The starting design was a 73-residue helical minibinder that lay with its third helix against a DUF6566 domain-containing protein from Candidatus Spechtbacteria.

Target sequence, possibly a single domain of that protein: MSQQITYRGYKIETKVYQDKDTGKWVPRVAISALDEARNFEETPVTWEEEFDTQEEAENFALDGIEFYIDEKF

Starting binder sequence: SIEERLERAVAWVAARMNLSPKEEEEFRRLLQERRARLESLDEQQFELVIALLLFSFIQRVKARRAARGSGGQ

This is the structural model for those sequences.
């Protein structure tokens, strides 16, 4: 299940996936600018951490990308 | 130079997190292990990757500190 949110002018879509070998969930998002005129290419972002549940991975990815966005401001 | 950029990142993290000397060295080593990769990035990608590594490191430090406080025996 994926989520799509907007945050401070960015579109964020969760793209977490389950590692076939470990059964664990890997946090991943795609981030892009909400305003297409800004010419911000959709950028995949992932972390090395893995989690037991999909929800944990999604929350980690959302928190991590929001942290990145907040540090820009 | 790349070394100056990495040390600036370490100093920024250390100040923000009140890192111990061991924690600061740990983050420095994490960046040094990825030096060649970081050196090849343009400015935008460098800032992104640093933010991702920083978030992961912060979560690791928080988890470790919590475990020490609650994992007494």
């Amino acid at each position: 299940m994926s989520q799509q949110i907007t945050y401070r002018g960015y579109k964020i879509e969760t793209k977490v996936y389950q590692d076939k070998d470990t059964g664990k969930w890997v946090p991943r998002v795609a981030i892009s600018a909400l305003d297409e005129a800004r010419n911000f290419e959709e950028t995949p972002v992932t972390w090395e951490e893995e989690f037991d549940t999909q929800e944990e991975a999604e929350n980690f990815a959302l928190d991590g990308i929001e942290f990145y966005i907040d540090e820009k401001f | 130079s790349i070394e100056e950029r990495l040390e600036r990142a370490v100093a920024w993290v250390a100040a923000r997190m009140n890192l111990s000397p061991k924690e600061e060295e740990e983050f420095r080593r994490l960046l040094q292990e990825r030096r060649a990769r970081l050196e090849s990035l343009d400015e935008q990608q460098f800032e992104l990757v640093i933010a991702l590594l920083l978030f992961s490191f912060i979560q690791r430090v928080k988890a470790r500190r919590a475990a020490r406080g609650s994992g007494g025996q």

All structures and changes in binding described here were computed, and none was checked by experiment. Target residues are labelled as such, and all others belong to the binder.

Along helix 3, L48, A51 and L52 covered target V45, W47 and Y68, while L54, F55, I58 and Q59 met the target helix bearing F60 and F67. S56 hydrogen-bonded to target E49. From helix 1, W12 rested on target E71 and R16 formed a salt bridge with it, and R34 in helix 2 paired with target E48. This design was the initial running best, on which candidates were built until one displaced it.

With Q44E, A51L and Q59R in helix 3, binding was predicted to be poorer. Q44 had grazed target F40, A51 had sat against target Y68, and Q59 against target F60. The candidate could not be placed reliably, so crowding by leucine and the cost of the new charges could not be told apart.

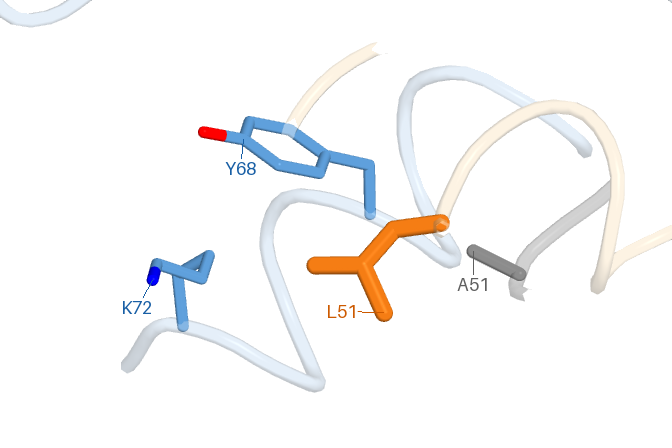
The A51L swap beside target Y68 and K72, with the old side chain in gray, the new one in orange and target residues in blue. Each close-up shows one of several predicted models, with close polar atoms joined by dashes; the text goes by what most predictions agree on, which may be fewer bonds.

The I50L variant was predicted to associate more readily than the running best. Isoleucine at this helix 3 position had no stable partner, whereas leucine reached target F73, as W12, E47 and L54 now did too. Moving the side-chain branch farther from the backbone may have let the target's terminal aromatic ring settle between helices 1 and 3. The swap was carried forward.

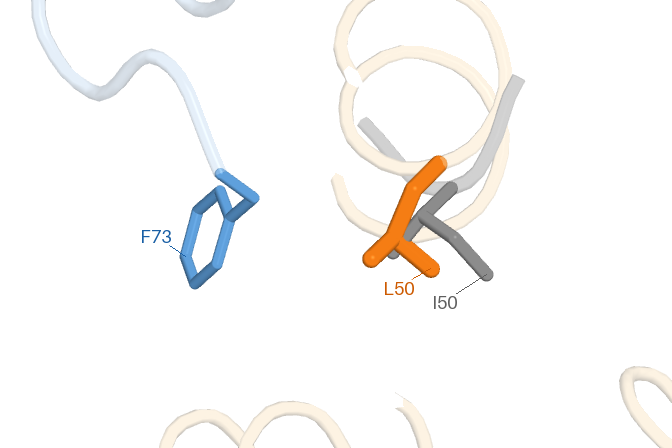
The I50L swap beside target F73.

For A15E in helix 1, the likely result was no change in binding. Neither alanine nor glutamate made lasting contact with the target, so the added charge apparently had little to act on. The swap was not kept.

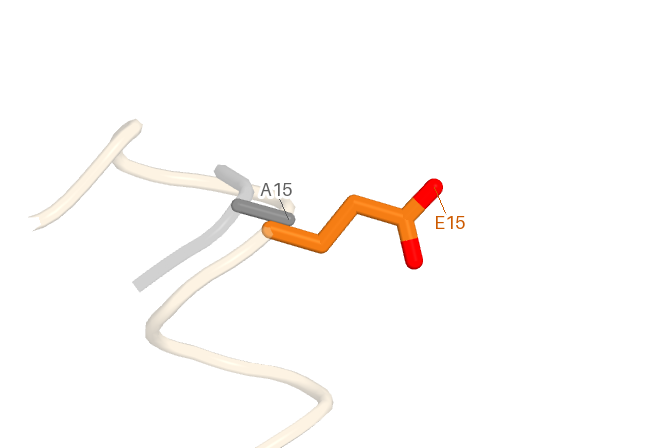
The A15E swap, with no target residue near enough to draw.

The Q45L and L48E variant probably bound far less strongly, and no dependable placement emerged. In helix 3, Q45 had only brushed target T43, but L48 had lain against target V45 and Y68. Burying a carboxylate on that hydrophobic patch was the more plausible cause, although the swaps were not separated.

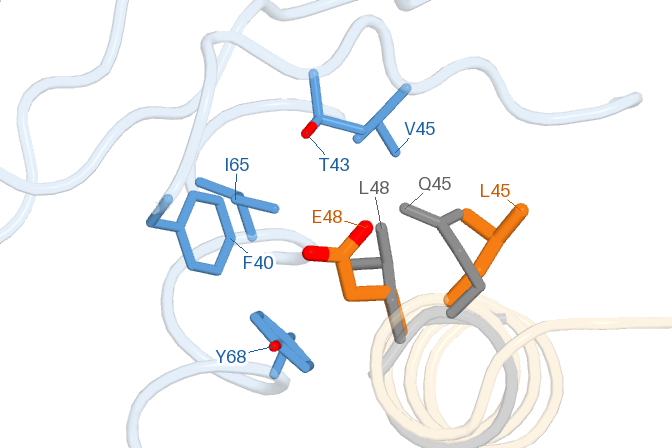
L48E and Q45L laid onto the earlier design's pose, with target F40, T43, V45, I65 and Y68.

For A51S with L54I, the modelled interface bound far worse. These helix 3 positions had shared target F67, with A51 also touching target Y68 and L54 target F73, and the candidate had no trustworthy pose. A new hydroxyl, a β-branched side chain or both may have spoiled the fit among these rings.

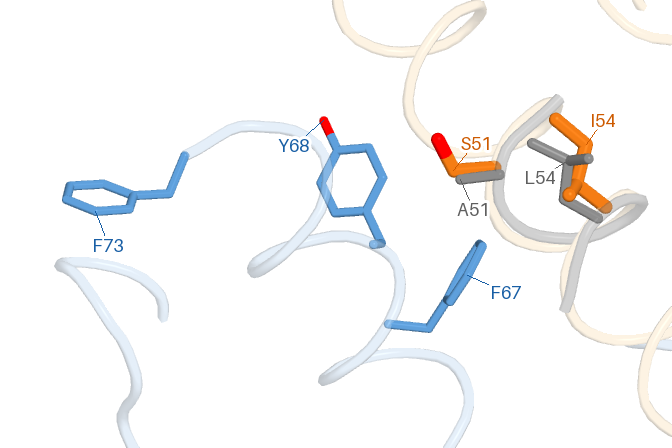
A51S and L54I among target F67, Y68 and F73.

With K22A in helix 2, binding was expected to be comparable. Neither residue engaged the target steadily, consistent with a position outside the interface, and lysine was retained.

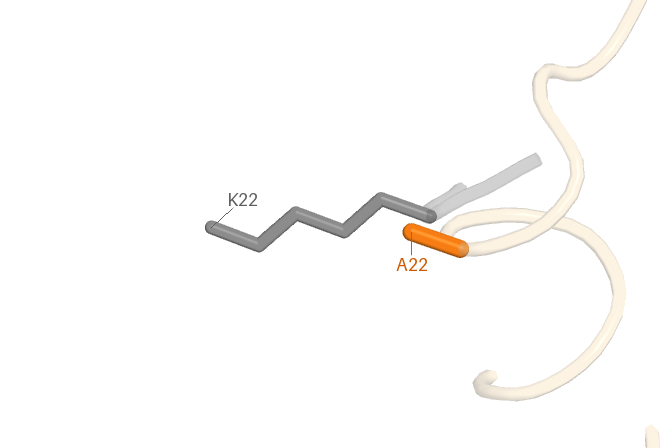
The K22A swap, with no target residue within drawing distance.

The W12K and L48Y variant was predicted to associate far less readily, and its position on the target was uncertain. W12 in helix 1 had spanned target F67, E71 and F73, a broad surface that lysine would cover poorly. Tyrosine may also have been too large or polar for the helix 3 site against target V45 and Y68.

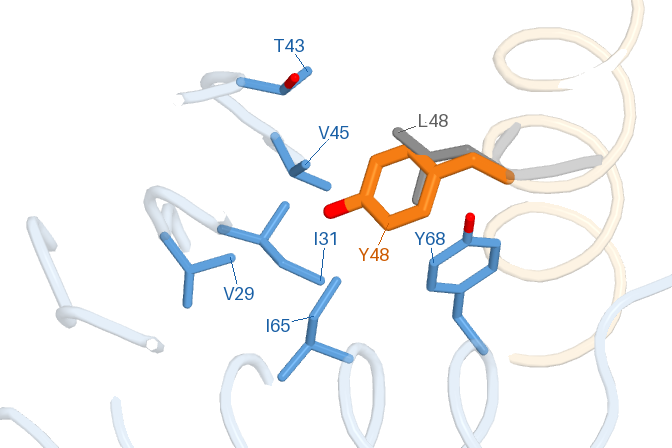
L48Y laid onto the earlier design's pose, with target residues including I31, V45 and Y68.

For L52R alone, the likely result was much worse binding. Leucine in the middle of helix 3 had covered target V45 and W47, and no reliable complex was obtained with arginine. In this background, a long charged side chain apparently could not be accommodated on that nonpolar surface.

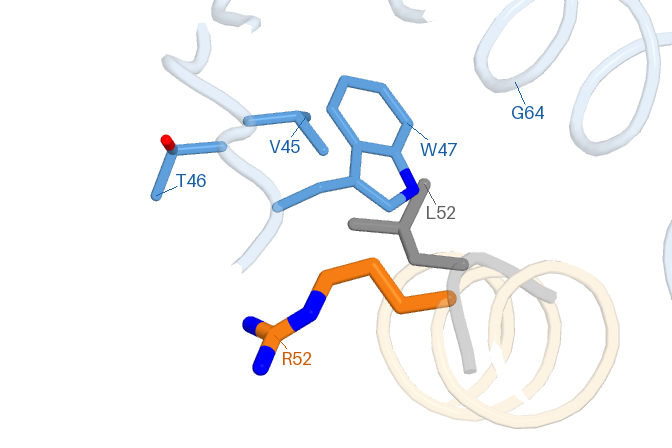
The L52R swap near target V45, T46, W47 and G64.

The R16I, Q45L and L52Y variant probably bound much less strongly, with no settled pose. Isoleucine in helix 1 could not preserve the salt bridge to target E71, and tyrosine in helix 3 may have crowded target V45 and W47. Q45 had had only a marginal contact with target T43 to lose, but no single swap could be blamed.

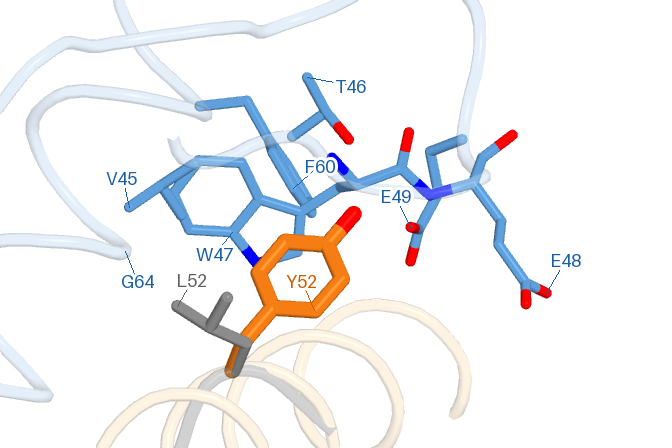
L52Y laid onto the earlier design's pose, with target residues including V45, W47 and F60.

For R8E, V49R and A51S together, the modelled interface bound better. In helix 3, R49 hydrogen-bonded to the backbone of target T46, where valine had made no steady contact, and S51 kept target Y68 but left target F67. Position 8 in helix 1 remained unengaged, while nearby R5 and A9 gained target F73 and E47 lost it. The new hydrogen bond and the closer helix 1 may both have helped. Serine's acceptance here also cast suspicion on L54I in the earlier pairing. All three swaps were carried forward.

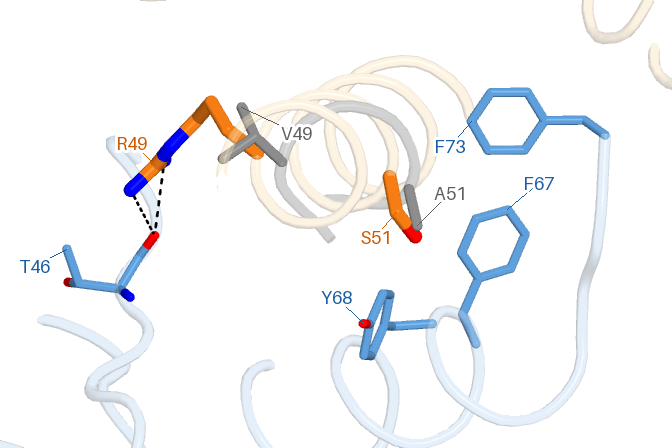
A51S and V49R with target T46, F67, Y68 and F73.

With R5M, R34Y and L54F, one in each helix, binding was predicted to be far poorer. M5 lost arginine's packing and backbone hydrogen bond at target F73, and Y34 reduced the salt bridge with target E48 to a hydrogen bond. F54 kept target F67 but, like A9 and W12, lost target F73, while R16 parted from target E71. Together, these losses suggested a loosened hold on the target's C-terminal end.

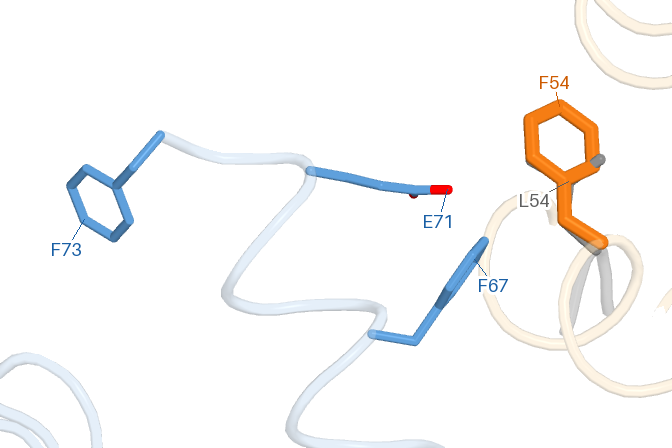
The L54F swap beside target F67, E71 and F73.

The Q59L variant was predicted to associate much less readily. Glutamine, late in helix 3, had rested on target F60, and the leucine candidate could not be positioned with confidence. Leucine ordinarily suits an aromatic neighbour, so the contacts did not explain the result.

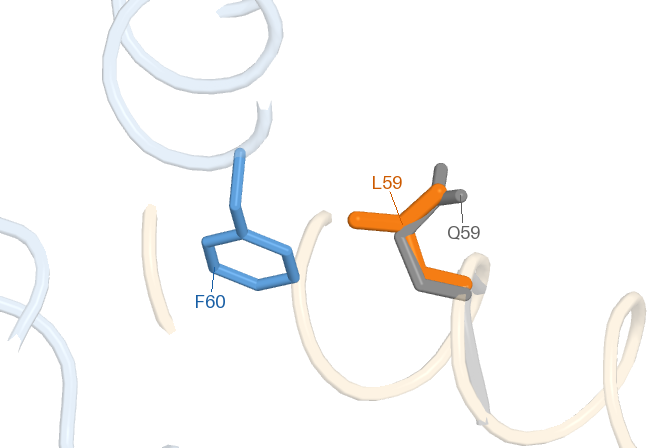
Q59L laid onto the earlier design's pose, with target F60.

For A9I, L54N and F55Y, the likely result was far worse binding, without a credible pose. A9 in helix 1 had touched target F73. In helix 3, L54 had bridged target F67 and F73, and F55 had lain across target F60, D63, G64 and F67. Added bulk at position 9 or polar groups at 54 and 55 could each have disturbed this close packing.

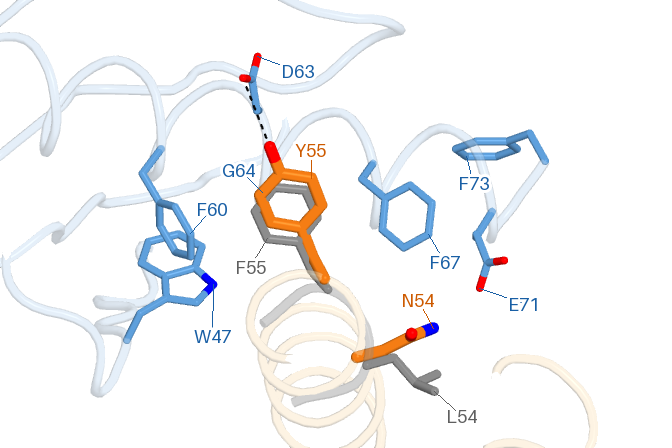
F55Y and L54N with target residues including F60, G64, F67 and F73.

The Q45A and S51H variant probably bound about as strongly as the running best. In helix 3, alanine gave up a faint contact with target T43, while histidine kept target Y68, added target F73 and hydrogen-bonded to the backbone of target E71. Position 51 thus seemed to have room for a larger polar residue, but the extra contacts brought no net gain and neither swap was kept.

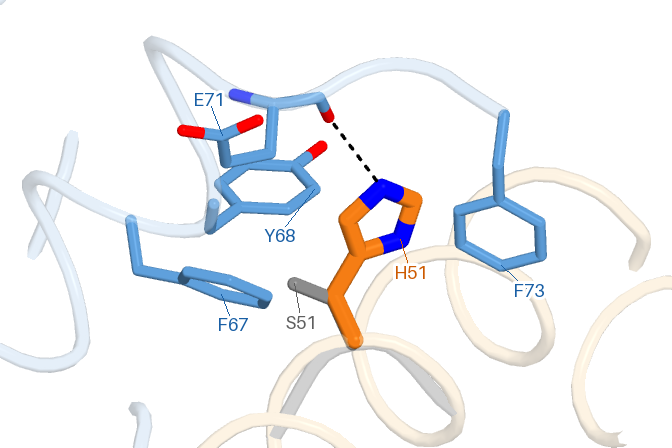
The S51H swap among target F67, Y68, E71 and F73.

For R34G, R49H and L52R, the modelled interface bound about the same. G34 in helix 2 lost the salt bridge to target E48, and H49 in helix 3 lost the bond to the backbone of target T46. R52 took over that bond and retained target W47, though not target V45. Q44 also gained target F40 and T43, and L48 gained target T43. This compensation may explain why arginine at 52 was tolerated in this background. The running best was unchanged.

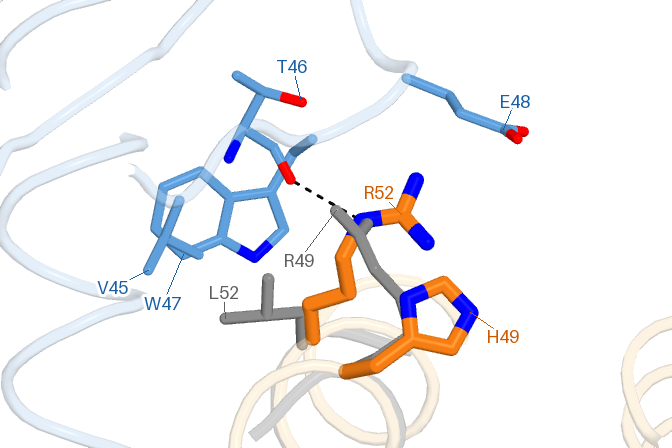
L52R and R49H along target V45, T46, W47 and E48.

With L48F, L52A and L54F in helix 3, binding was expected to be far poorer. F48 spread beyond target V45 and Y68 to target I31, F40 and T43, and Q44 gained a hydrogen bond to target T43. However, A52 kept only target W47, and F54, R5 and A9 all lost target F73. Both candidates containing L54F had shed contacts with that ring, suggesting that phenylalanine displaced it.

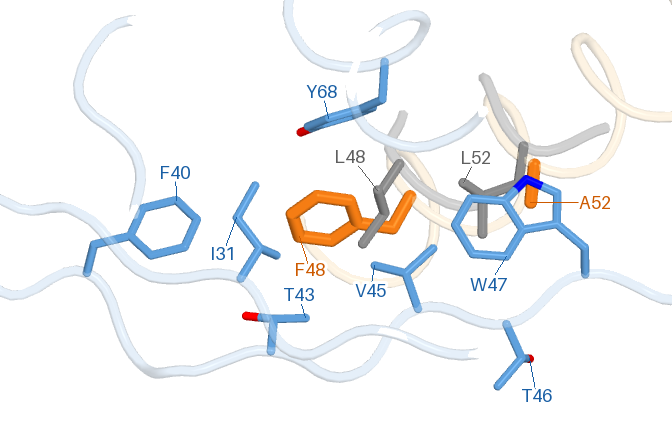
L48F and L52A with target residues including I31, F40, V45, W47 and Y68.

The Q44I and R49Q variant was predicted to associate about as readily as the running best. Neither new helix 3 residue held a steady contact, so the light touch on target F40 and the bond to the backbone of target T46 appeared dispensable here. The pair was not adopted.

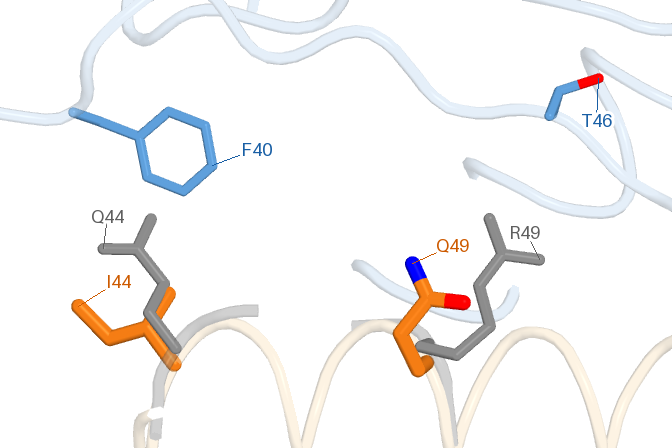
R49Q and Q44I near target F40 and T46.

For R49Q with L52A, the likely result was much better binding. Q49 preserved the hydrogen bond to the backbone of target T46, and A52 touched target W47 while releasing target V45. Earlier in helix 3, Q44 now lay against target F40 and hydrogen-bonded to target T43 and the backbone of target E41. The smaller side chains may have let the helix sit closer to the target strand. Each swap had appeared before without a gain, though alongside changes at 44 or at 48 and 54, so neither could take sole credit. Both were kept.

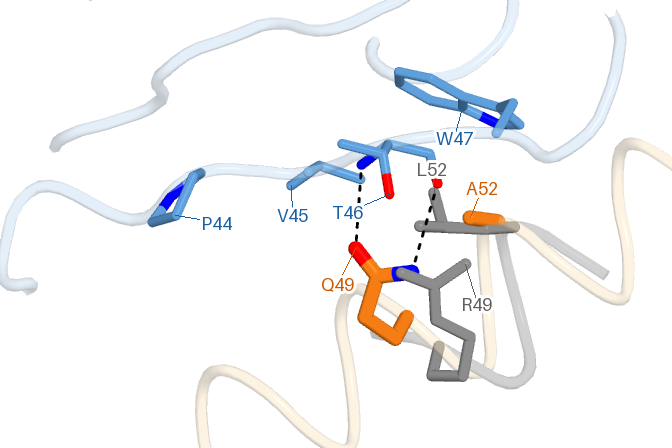
L52A and R49Q along target P44, V45, T46 and W47.

This candidate was the best overall. It carried R8E, V49Q, I50L, A51S and L52A, had a confidently modelled interface, and was predicted to bind far better than the starting design.

Final binder sequence: SIEERLEEAVAWVAARMNLSPKEEEEFRRLLQERRARLESLDEQQFELQLSALLFSFIQRVKARRAARGSGGQ

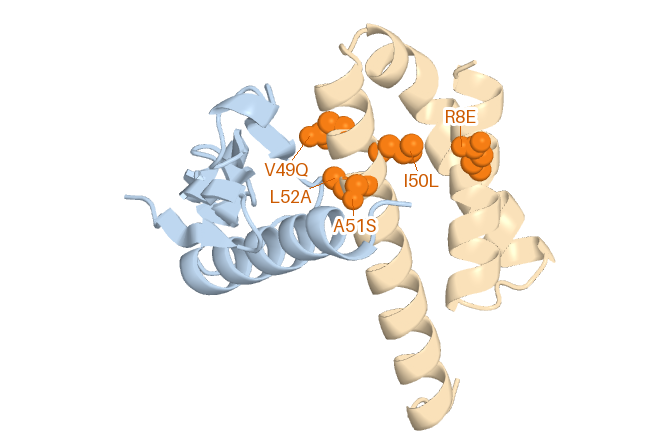
The whole final complex, with the target in pale blue, the binder in pale orange and side chains that differ from the start as orange spheres.

Overall, the predictions favored a nonpolar core matched in shape to the target's aromatic surface: L48 on target V45 and Y68, F55 and I58 on the target helix around F67, and W12, L50 and L54 around target F73. Small residues at 51 and 52 suited the best design, although larger ones were tolerated in some combinations. At the rim, the favored design used glutamines at 44, 45 and 49 to hydrogen-bond along target E41 to T46, with Q59 on target F60 and S56 on target E49. It also set R5 against target F73, R16 against target E71, and R34 and R37 against target E48. The predictions disfavored leucine at 59 and, as a lone swap, arginine at 52. On the weaker evidence of combined swaps, they also disfavored replacing W12, L48, L54 or F55, and gaining contacts elsewhere at the expense of the packing around target F73.